# Editing a minibinder against a SnoaL-like polyketide cyclase

The target is a SnoaL-like polyketide cyclase from Thiodiazotropha.

Target sequence: MQTPSEIVREWFDRVWNNGEAEFIDVGLAECCELTGLTPQPIQSPSDFHQFHQMMNNLFEDIHVEIDHIMESGESCSGVVTVTGTHRQSGRAIQFQSSFFGRIEEGKICHAINLTDYLSVLVQIGALPADAVEKGLAGESAL

Starting binder: GDDDRRRRRRALLRFLYNFQRRQFEEMYREFLESLRENGDEDDEDEFEELFEEFARAYFRRYIIAIENA

Modelled complex:
């Protein structure tokens, strides 16, 4: 039996570091709730496939390194460093992020993420005022 | 003009700050509750130190951006 932290390590490794999109169906519960990655919660493997595809269309060589992870019962929380290369600009990105995850029956069923989109927008050369305003307008439209 | 644009930019950054702050607080509460419920109270100090230090560094960038907007 895998521990919650072993499950989360495998998730980051298979899904992001090795780009194994098919592992999304293995690692996520059919009915899940992941917040903090997109404006609306991700509620299924299908929703996550769309997010995963979007991120890989935007960035090359996405890599997630776990800087620290703690586990309690069926839950874990941690800090990660995310790196990648923005395809359109060729610029490297690097930022820290944090998460909470809960495991049920060997699958991630609930997660809360703090995703540093401000750092990403600055690093890829999007100018502060226009990029922020356009991003917020798109997120607030729903 | 320029003053209106700066004011709107600061307002948007404050909105992002508050949204991210609420998300962090929910995440922090969920795991702290897990530590307490599972008898892992000895790990609370490590969790608090790690995540409060992370949050201070993380949210400092928003504060600086607001001040410089």
């Amino acid at each position: 039996m895998q521990t919650p932290s072993e499950i989360v390590r495998e998730w980051f490794d298979r899904v992001w570091n090795n780009g194994e999109a098919e592992f999304i169906d293995v690692g996520l519960a059919e009915c899940c709730e992941l917040t903090g990655l997109t404006p609306q919660p991700i509620q299924s493997p299908s929703d996550f496939h769309q997010f995963h595809q979007m991120m890989n269309n935007l960035f090359e060589d996405i890599h997630v390194e776990i800087d620290h992870i703690m586990e309690s019962g069926e839950s874990c929380s941690g800090v990660v460093t995310v790196t990648g290369t923005h395809r359109q600009s060729g610029r490297a990105i690097q930022f820290q992020s944090s998460f909470f995850g809960r495991i049920e029956e060997g699958k991630i069923c609930h997660a809360i993420n703090l995703t540093d989109y401000l750092s990403v927008l600055v690093q890829i050369g999007a100018l502060p005022a226009d990029a922020v305003e356009k991003g917020l307008a798109g997120e607030s439209a729903l | 003009g320029d003053d209106d644009r700066r004011r709107r930019r600061r307002a948007l950054l404050r909105f992002l700050y508050n949204f991210q702050r609420r998300q962090f607080e929910e995440m922090y509460r969920e795991f702290l509750e897990s530590l307490r419920e599972n008898g892992d109270e000895d790990d609370e100090d490590e969790f608090e130190e790690l995540f409060e230090e992370f949050a201070r560094a993380y949210f400092r960038r928003y504060i600086i951006a607001i001040e410089n907007a």

All structures and effects described here are computed predictions, unverified by measurement.

## Mutant 1: p.Phe24Thr/p.Met27Glu/p.Phe51Tyr/p.Phe54Tyr

In the starting binder, our first reference, all four residues lie against target strands: Phe24 on Leu114, Met27 around Phe100 and Ile112, and Phe51 and Phe54 around Val79. Taken as a whole, this mutant is predicted to bind far less tightly than the reference. It has no reliable placement on the target. Adding a charge and hydroxyls to a largely nonpolar interface is plausibly costly, but no single edit can be blamed.

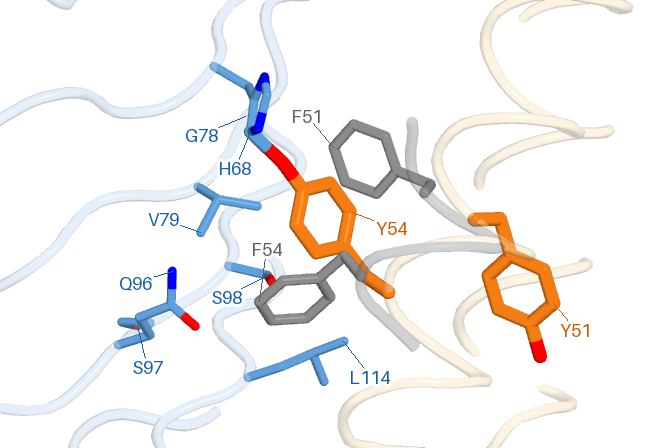
Binder edits p.Phe51Tyr/p.Phe54Tyr near target Val79, Ser98 and Leu114, with old side chains gray, new ones orange and target residues blue. Each close-up shows one of several predicted models, with close polar atoms joined by dashes; the description keeps to bonds found in a majority of the models.

## Mutant 2: p.Phe19Trp/p.Gln20Glu

On the binder's first helix, Phe19 has no consistent partner, while Gln20 rests on target Leu114. With this pair, predicted binding improves, and the mutant becomes the reference. Trp19 reaches target Gly36, Thr38, Pro39 and Tyr117, whereas Glu20 only grazes the stretch from Leu114 to Tyr117. The larger ring probably spans a gap that phenylalanine leaves open, though neither edit is tested separately.

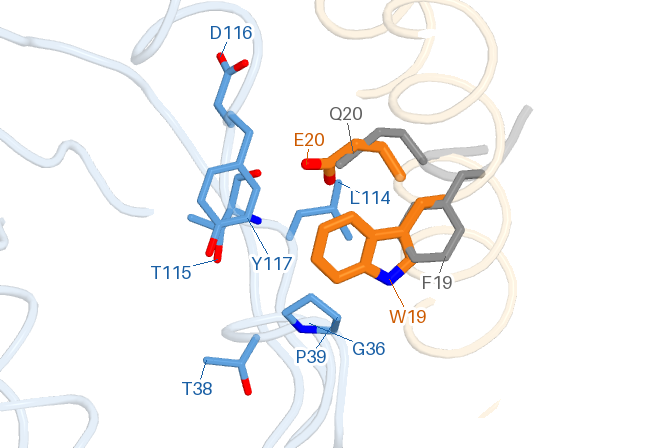
Binder edits p.Phe19Trp/p.Gln20Glu with target Gly36, Thr38, Pro39, Leu114 and Tyr117.

## Mutant 3: p.Met27Phe/p.Phe59Tyr

Binder Met27 sits against target Ser98, Phe99, Phe100 and Ile112, and binder Phe59 just brushes Leu114. The predicted call is much weaker binding. Phe27 trades target Ser98 for Ser77, Tyr59 holds no lasting contact, and binder Phe54 loses target Val79. A rigid ring at 27 may crowd a spot that flexible methionine fits, although Tyr59 could also contribute.

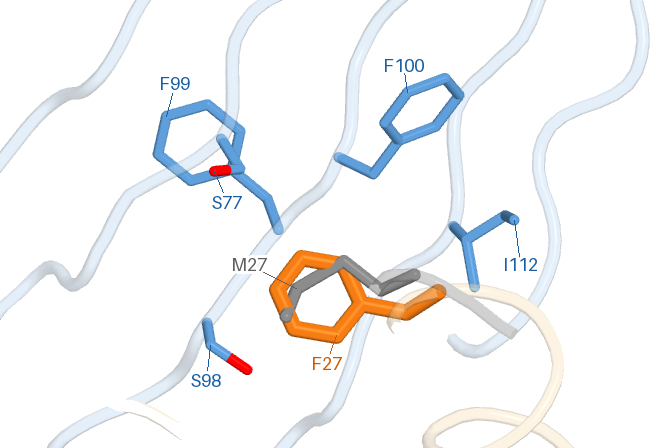
Binder edit p.Met27Phe with target Ser77, Phe99, Phe100 and Ile112.

## Mutant 4: p.Leu35Asn

Leu35, late in the binder's first helix, leans on target Ser72. Taken alone, this edit is expected to loosen binding greatly. No dependable bound arrangement emerges. Asparagine offers less nonpolar surface and favors helices less than leucine, so it may unsettle this end of the binder.

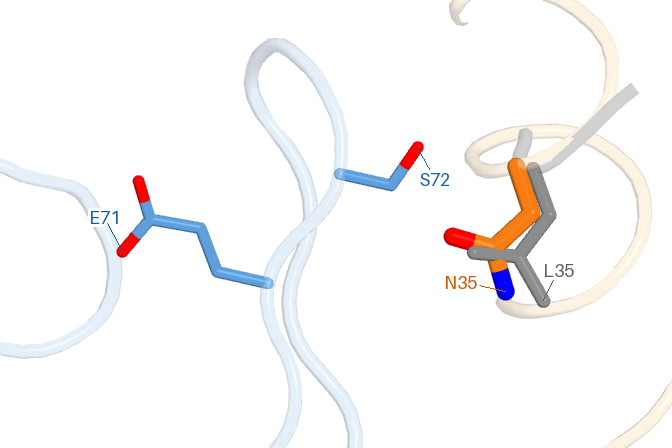
Binder edit p.Leu35Asn, overlaid on the reference pose, beside target Glu71 and Ser72.

## Mutant 5: p.Met27Ile

This edit puts a branched side chain where binder Met27 meets target Ser98, Phe99, Phe100 and Ile112. Predicted binding is essentially unaffected, so the reference keeps methionine. Ile27 gives up target Ser98, adds Asn113 and retains the rest, suggesting that either aliphatic side chain covers this patch adequately.

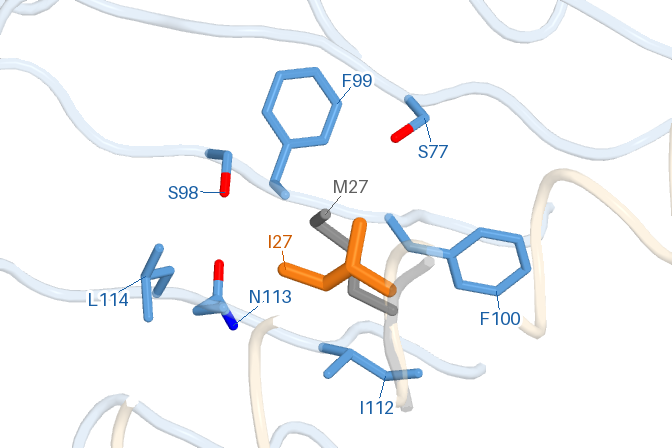
Binder edit p.Met27Ile with target Phe99, Phe100, Ile112 and Asn113.

## Mutant 6: p.Tyr62Ile

Tyr62, on the binder's second helix, contacts target Leu118. The predicted call is enhanced binding, and the edit is carried forward. Ile62 keeps the same partner, while binder Leu16, Glu20 and Leu50 settle against target Leu118, Leu114 and Val79, respectively. A compact hydrophobe may let both helices seat better, even though binder Gln23 loses contacts.

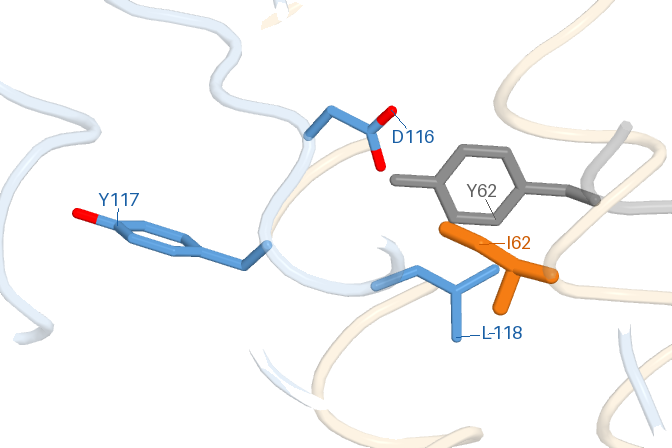
Binder edit p.Tyr62Ile with target Asp116, Tyr117 and Leu118.

## Mutant 7: p.Asn38Leu/p.Glu46His

Binder Asn38 skims target Ser72 and Gly73, while binder Glu46 hydrogen-bonds to target His68 and lies on Met70. Taken together, these edits are predicted to weaken binding severely. The model cannot place the mutant with confidence. Losing the carboxylate that pairs with target His68 is one possible cause, and losing the asparagine is another.

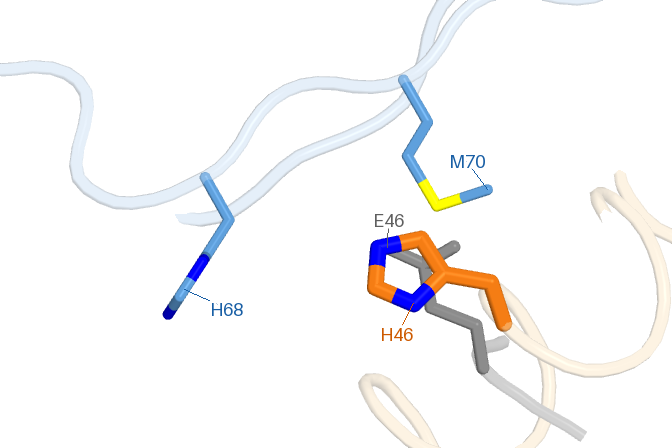
Binder edit p.Glu46His with target His68 and Met70.

## Mutant 8: p.Ser34His/p.Asn68Ile

Binder Ser34 hydrogen-bonds with target Ser72, and binder Asn68 with the backbone of target Ala131. With these edits, modelled binding suffers badly. His34 keeps a backbone bond to target Ser72, bonds to Ser75 and touches Phe100, while Ile68 moves to target Gly135 and Ala141. The original polar side chains may matter, but the contacts do not explain so large a drop.

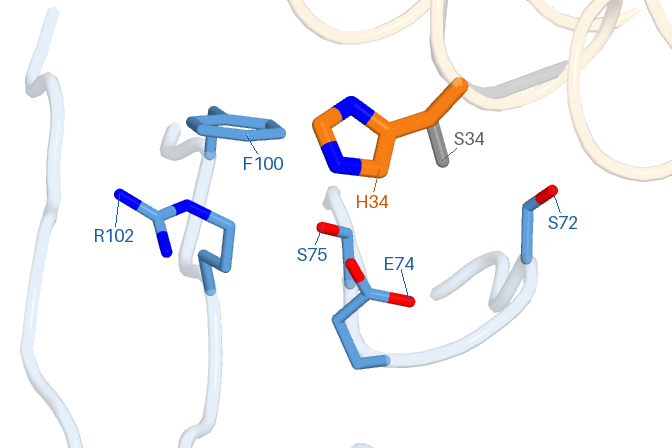
Binder edit p.Ser34His with target Ser72, Ser75 and Phe100.

## Mutant 9: p.Leu13Ser

Binder Leu13 makes only glancing contact with target Leu118 and Leu127. The predicted call is sharply reduced binding. Ser13 has no stable partner, the binder shifts, and its Arg9 and Leu16 lose contacts with target Leu127, Pro128 and Tyr117. Leucine may be bracing its neighbors, so light contact need not mean a residue is dispensable.

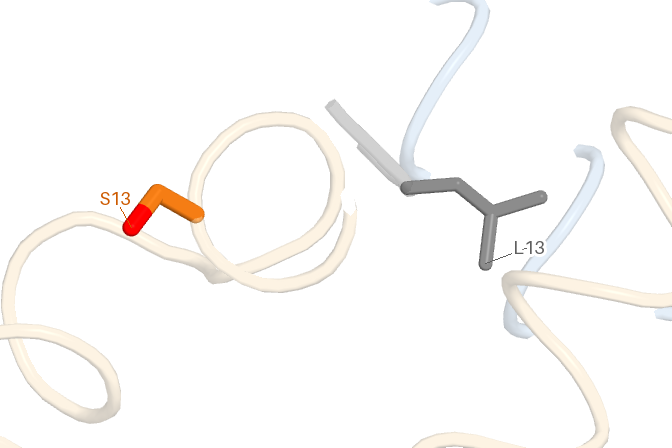
Binder edit p.Leu13Ser, with the old binder overlaid on the new pose.

## Mutant 10: p.Met27Gln/p.Tyr58Phe

Binder Met27 covers the patch around target Phe100, and binder Tyr58 hydrogen-bonds to the target backbone at Thr115, Tyr117 and Leu118. Taken as a whole, this mutant is predicted to bind less tightly than the reference. Gln27 forms hydrogen bonds to target Ser98 and Ile112. Phe58 stays on target Leu114 and Asp116 but, lacking the hydroxyl, loses the backbone bonds. Either that loss or the cost of burying an amide could outweigh the gains.

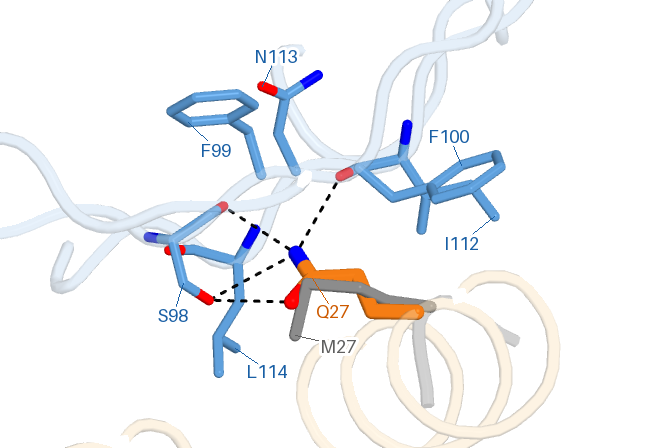
Binder edit p.Met27Gln with target Ser98, Phe99, Phe100 and Ile112.

## Mutant 11: p.Arg9Ile/p.Glu26Arg/p.Met27Ile/p.Phe54Leu

Binder Arg9 lies on target Leu127 and Pro128, Glu26 grazes target Ile112, Met27 covers the target's Phe100 patch, and Phe54 spans target Val79, Gln96 to Ser98, and Leu114. For this combination, computed binding improves, and all four edits enter the reference.

Ile9 keeps the same nonpolar partners without carrying a charge. Arg26 hydrogen-bonds to target Thr35 and rests on Ile112, Ile27 again swaps target Ser98 for Asn113, and Leu54 retains only target Val79. Since p.Met27Ile is about neutral in mutant 5, the gain probably involves the other edits, whose shares cannot be separated.

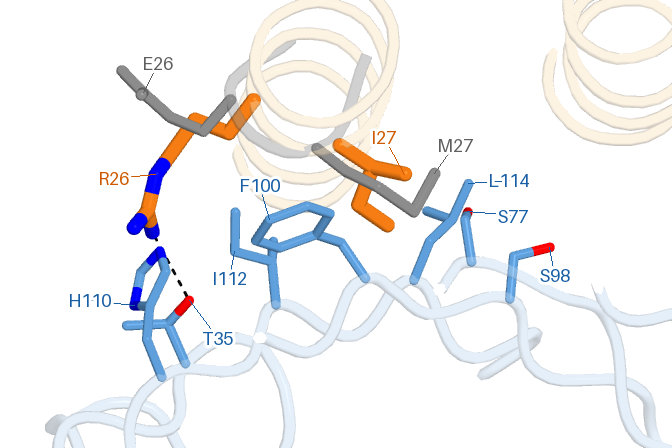
Binder edits p.Glu26Arg/p.Met27Ile with target Thr35, Phe100, Ile112 and Leu114.

## Mutant 12: p.Asp40Glu

Asp40, at the start of the binder's second helix, hydrogen-bonds to target Ser72. The predicted call is a large loss of binding, with no trustworthy pose to inspect. The charge is unchanged, so geometry is the likely issue: an extra methylene could misplace the carboxylate or disturb the turn between the helices.

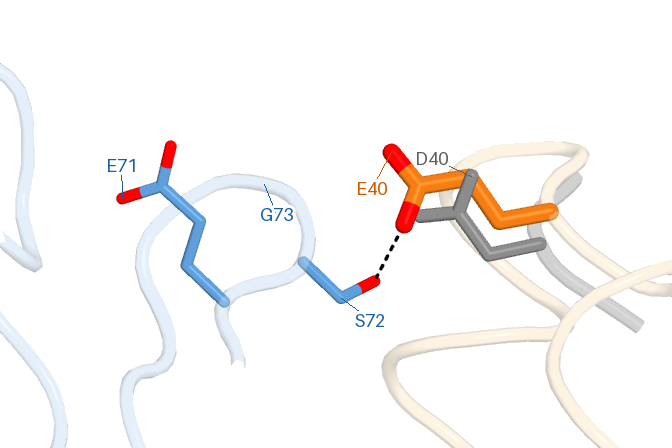
Binder edit p.Asp40Glu with target Glu71, Ser72 and Gly73.

## Mutant 13: p.Phe47Tyr/p.Ala57Val

Binder Phe47 sits on target Met70, while binder Ala57 has no regular target contact. Taken together, the edits are expected to make binding far weaker. Tyr47 adds a hydrogen bond to target Ser77 and Val57 brushes target Gln96, but the binder shifts, and its Leu16 and Trp19 leave target Tyr117. Extra bulk at either site may pull it out of register.

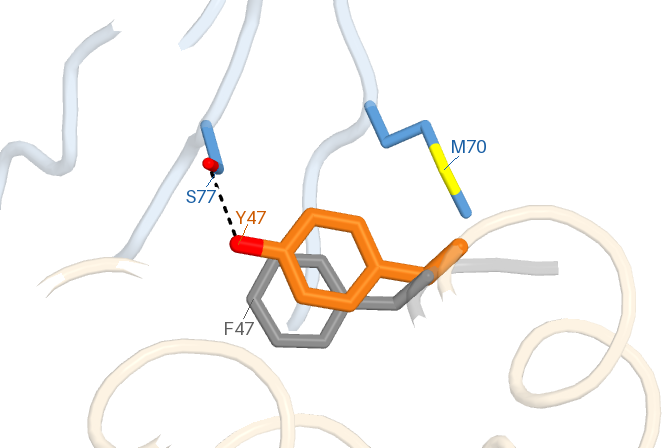
Binder edit p.Phe47Tyr with target Met70 and Ser77.

## Mutant 14: p.Leu13Ser/p.Phe24Ile/p.Asn38Ser/p.Ala57Leu

Of these binder residues, only Phe24 has a firm partner, target Leu114. Leu13 skims target Leu118 and Leu127, Asn38 skims target Ser72 and Gly73, and Ala57 touches nothing consistently. For this set, predicted binding suffers heavily, and the placement is uncertain. The p.Leu13Ser edit, damaging by itself in mutant 9, may be enough to explain this.

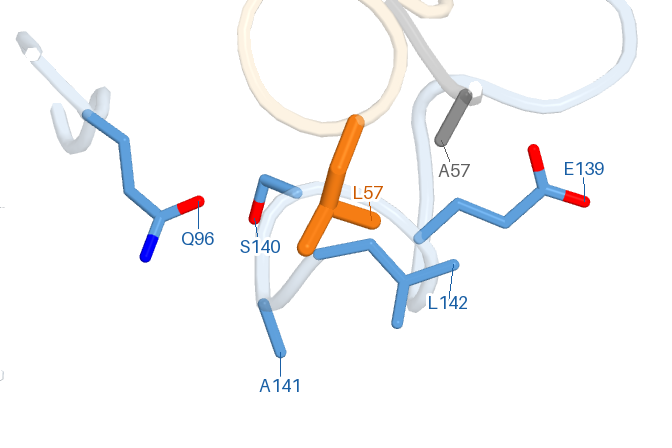
Binder edit p.Ala57Leu, overlaid on the reference pose, near target Gln96 and Glu139 to Leu142.

## Mutant 15: p.Glu20Thr/p.Glu30Leu/p.Phe31Leu/p.Asn38Arg

Binder Glu20 touches target Leu114, Glu30 meets target Phe100 and Ile112, and Asn38 brushes target Ser72 and Gly73. Binder Phe31 spreads across target Met70 to Ser72, Ser75 to Ser77, and Phe100. The predicted call is greatly reduced binding, without a convincing complex. Leucine probably cannot fill the space of Phe31, but the other edits confound that reading.

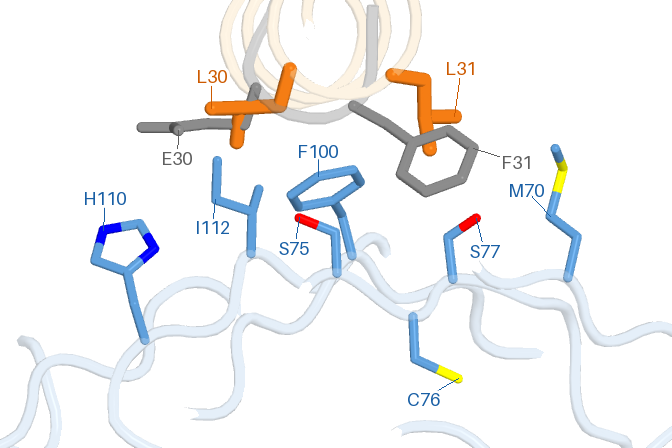
Binder edits p.Glu30Leu/p.Phe31Leu with target Met70, Ser77, Phe100 and Ile112.

## Mutant 16: p.Asn38Arg

Here only binder Asn38 changes, at the fringe of target Ser72 and Gly73. Taken alone, this edit leaves predicted binding far weaker than the reference's. No reliable pose results, and such faint original contacts do not explain why. Asparagine often adopts backbone shapes that end a helix, so it may support the binder's turn. This edit could also account for mutant 15.

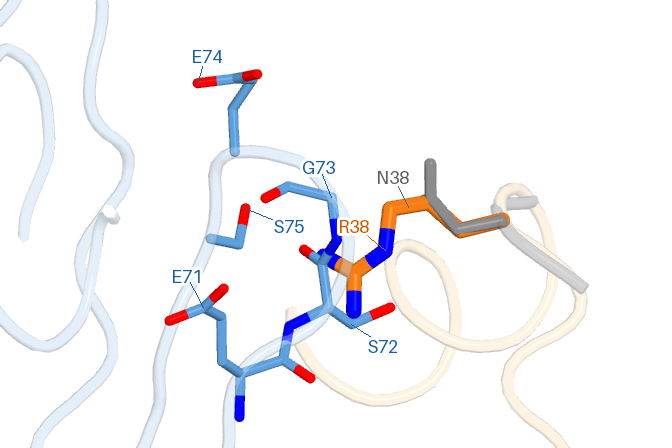
Binder edit p.Asn38Arg, overlaid on the reference pose, near target Glu71 to Ser75.

## Mutant 17: p.Leu12Phe/p.Asn38Arg

Binder Leu12 rests against target Leu127, and binder Asn38 lightly touches Ser72 and Gly73. With both changed, expected binding suffers greatly, and the binder again lacks a well-defined position. Arg38 is the likely cause, and Phe12 provides no evident rescue.

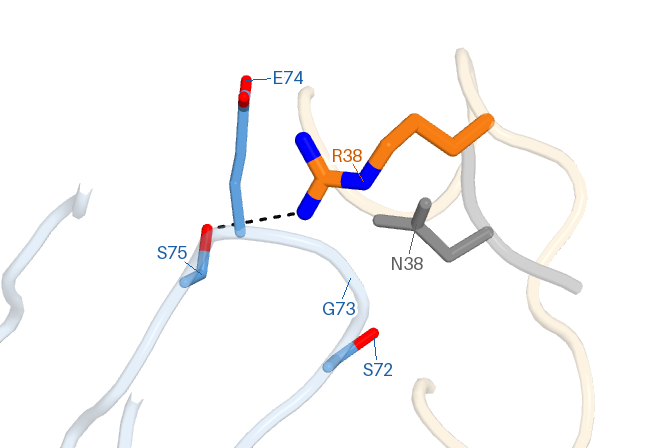
Binder edit p.Asn38Arg with target Ser72, Gly73, Glu74 and Ser75.

## Mutant 18: p.Arg5Glu/p.Leu16Met/p.Ile27Ala/p.Asn68His

Binder Leu16 contacts target Tyr117 and Leu118, and Ile27 covers target Phe99, Phe100 and Ile112 to Leu114. Near the binder's ends, Arg5 grazes target Pro128, and Asn68 grazes target Ala131 and Lys134. The predicted call is a steep fall in binding, with no credible pose. Alanine at 27 could leave a central cavity, although that edit is not isolated.

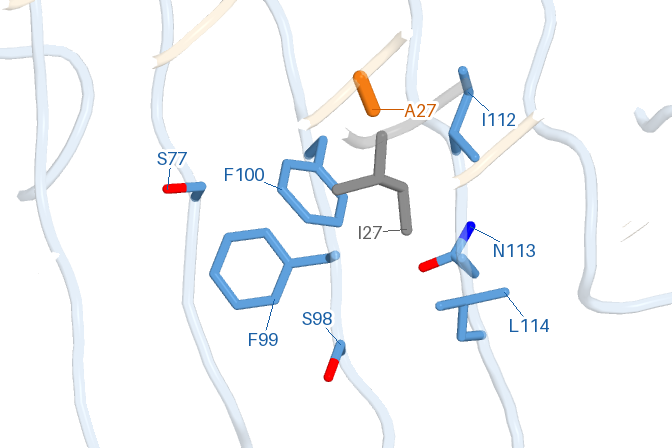
Binder edit p.Ile27Ala with target Phe99, Phe100, Ile112 and Leu114.

## Mutant 19: p.Leu12Phe/p.Phe47Tyr

Binder Leu12 and Phe47 lie on target Leu127 and Met70, respectively. Taken as a pair, these edits are predicted to weaken binding. Phe12 switches to target Leu121 and Tyr47 again bonds to target Ser77, but binder Glu30 and Ile62 lose target Ile112 and Leu118. As in mutant 13, the added hydrogen bond seems not to repay packing lost elsewhere.

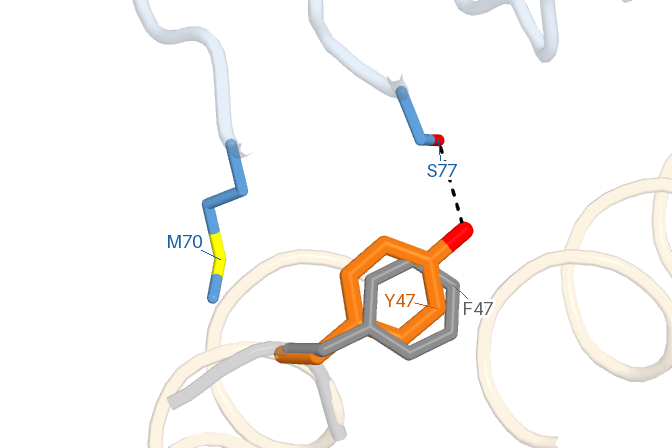
Binder edit p.Phe47Tyr beside target Met70 and Ser77.

## What this target wants from a binder

The best design is mutant 11, which is predicted to bind far better than the start and carries p.Arg9Ile/p.Phe19Trp/p.Gln20Glu/p.Glu26Arg/p.Met27Ile/p.Phe54Leu/p.Tyr62Ile.

Its sequence: GDDDRRRRIRALLRFLYNWERRQFERIYREFLESLRENGDEDDEDEFEELFEELARAYFRRIIIAIENA

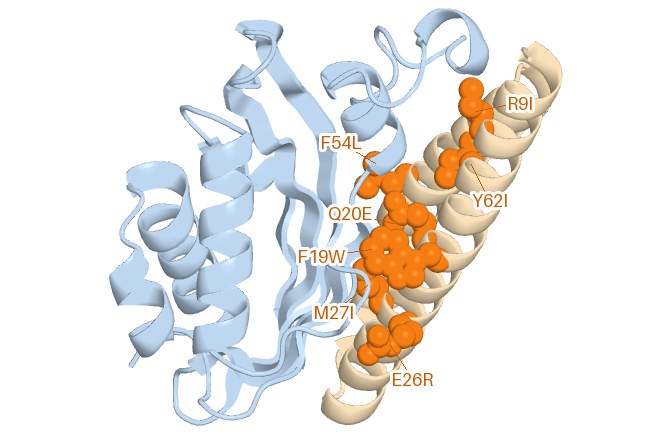
The whole final complex, with the target pale blue, the binder pale orange and side chains that differ from the start as orange spheres.

The predictions favor a nonpolar binder face against the target's strands: isoleucine or methionine at 27, phenylalanines at 24, 31, 47 and 51, and leucines at 50 and 54. Around target Tyr117, Leu118 and Leu127, they favor aliphatic side chains at binder 9, 12, 13, 16 and 62, with Trp19 reaching the target's Gly36 loop. Many of these preferences rest on combined edits or on contacts alone.

The favored polar links join binder Arg26 to target Thr35, binder Tyr58 to the target backbone at Tyr117 and Leu118, and binder Arg61 to target Asp116 and Ser119. Near target Ser72, the predictions favor keeping binder Ser34, Leu35, Asn38 and Asp40.

They argue most directly against binder Ser13, Asn35, Arg38 and Glu40, each very costly alone. With less certainty, they also disfavor tyrosine at 47, removing the hydroxyl at 58, and a charged, polar, aromatic or tiny side chain at 27.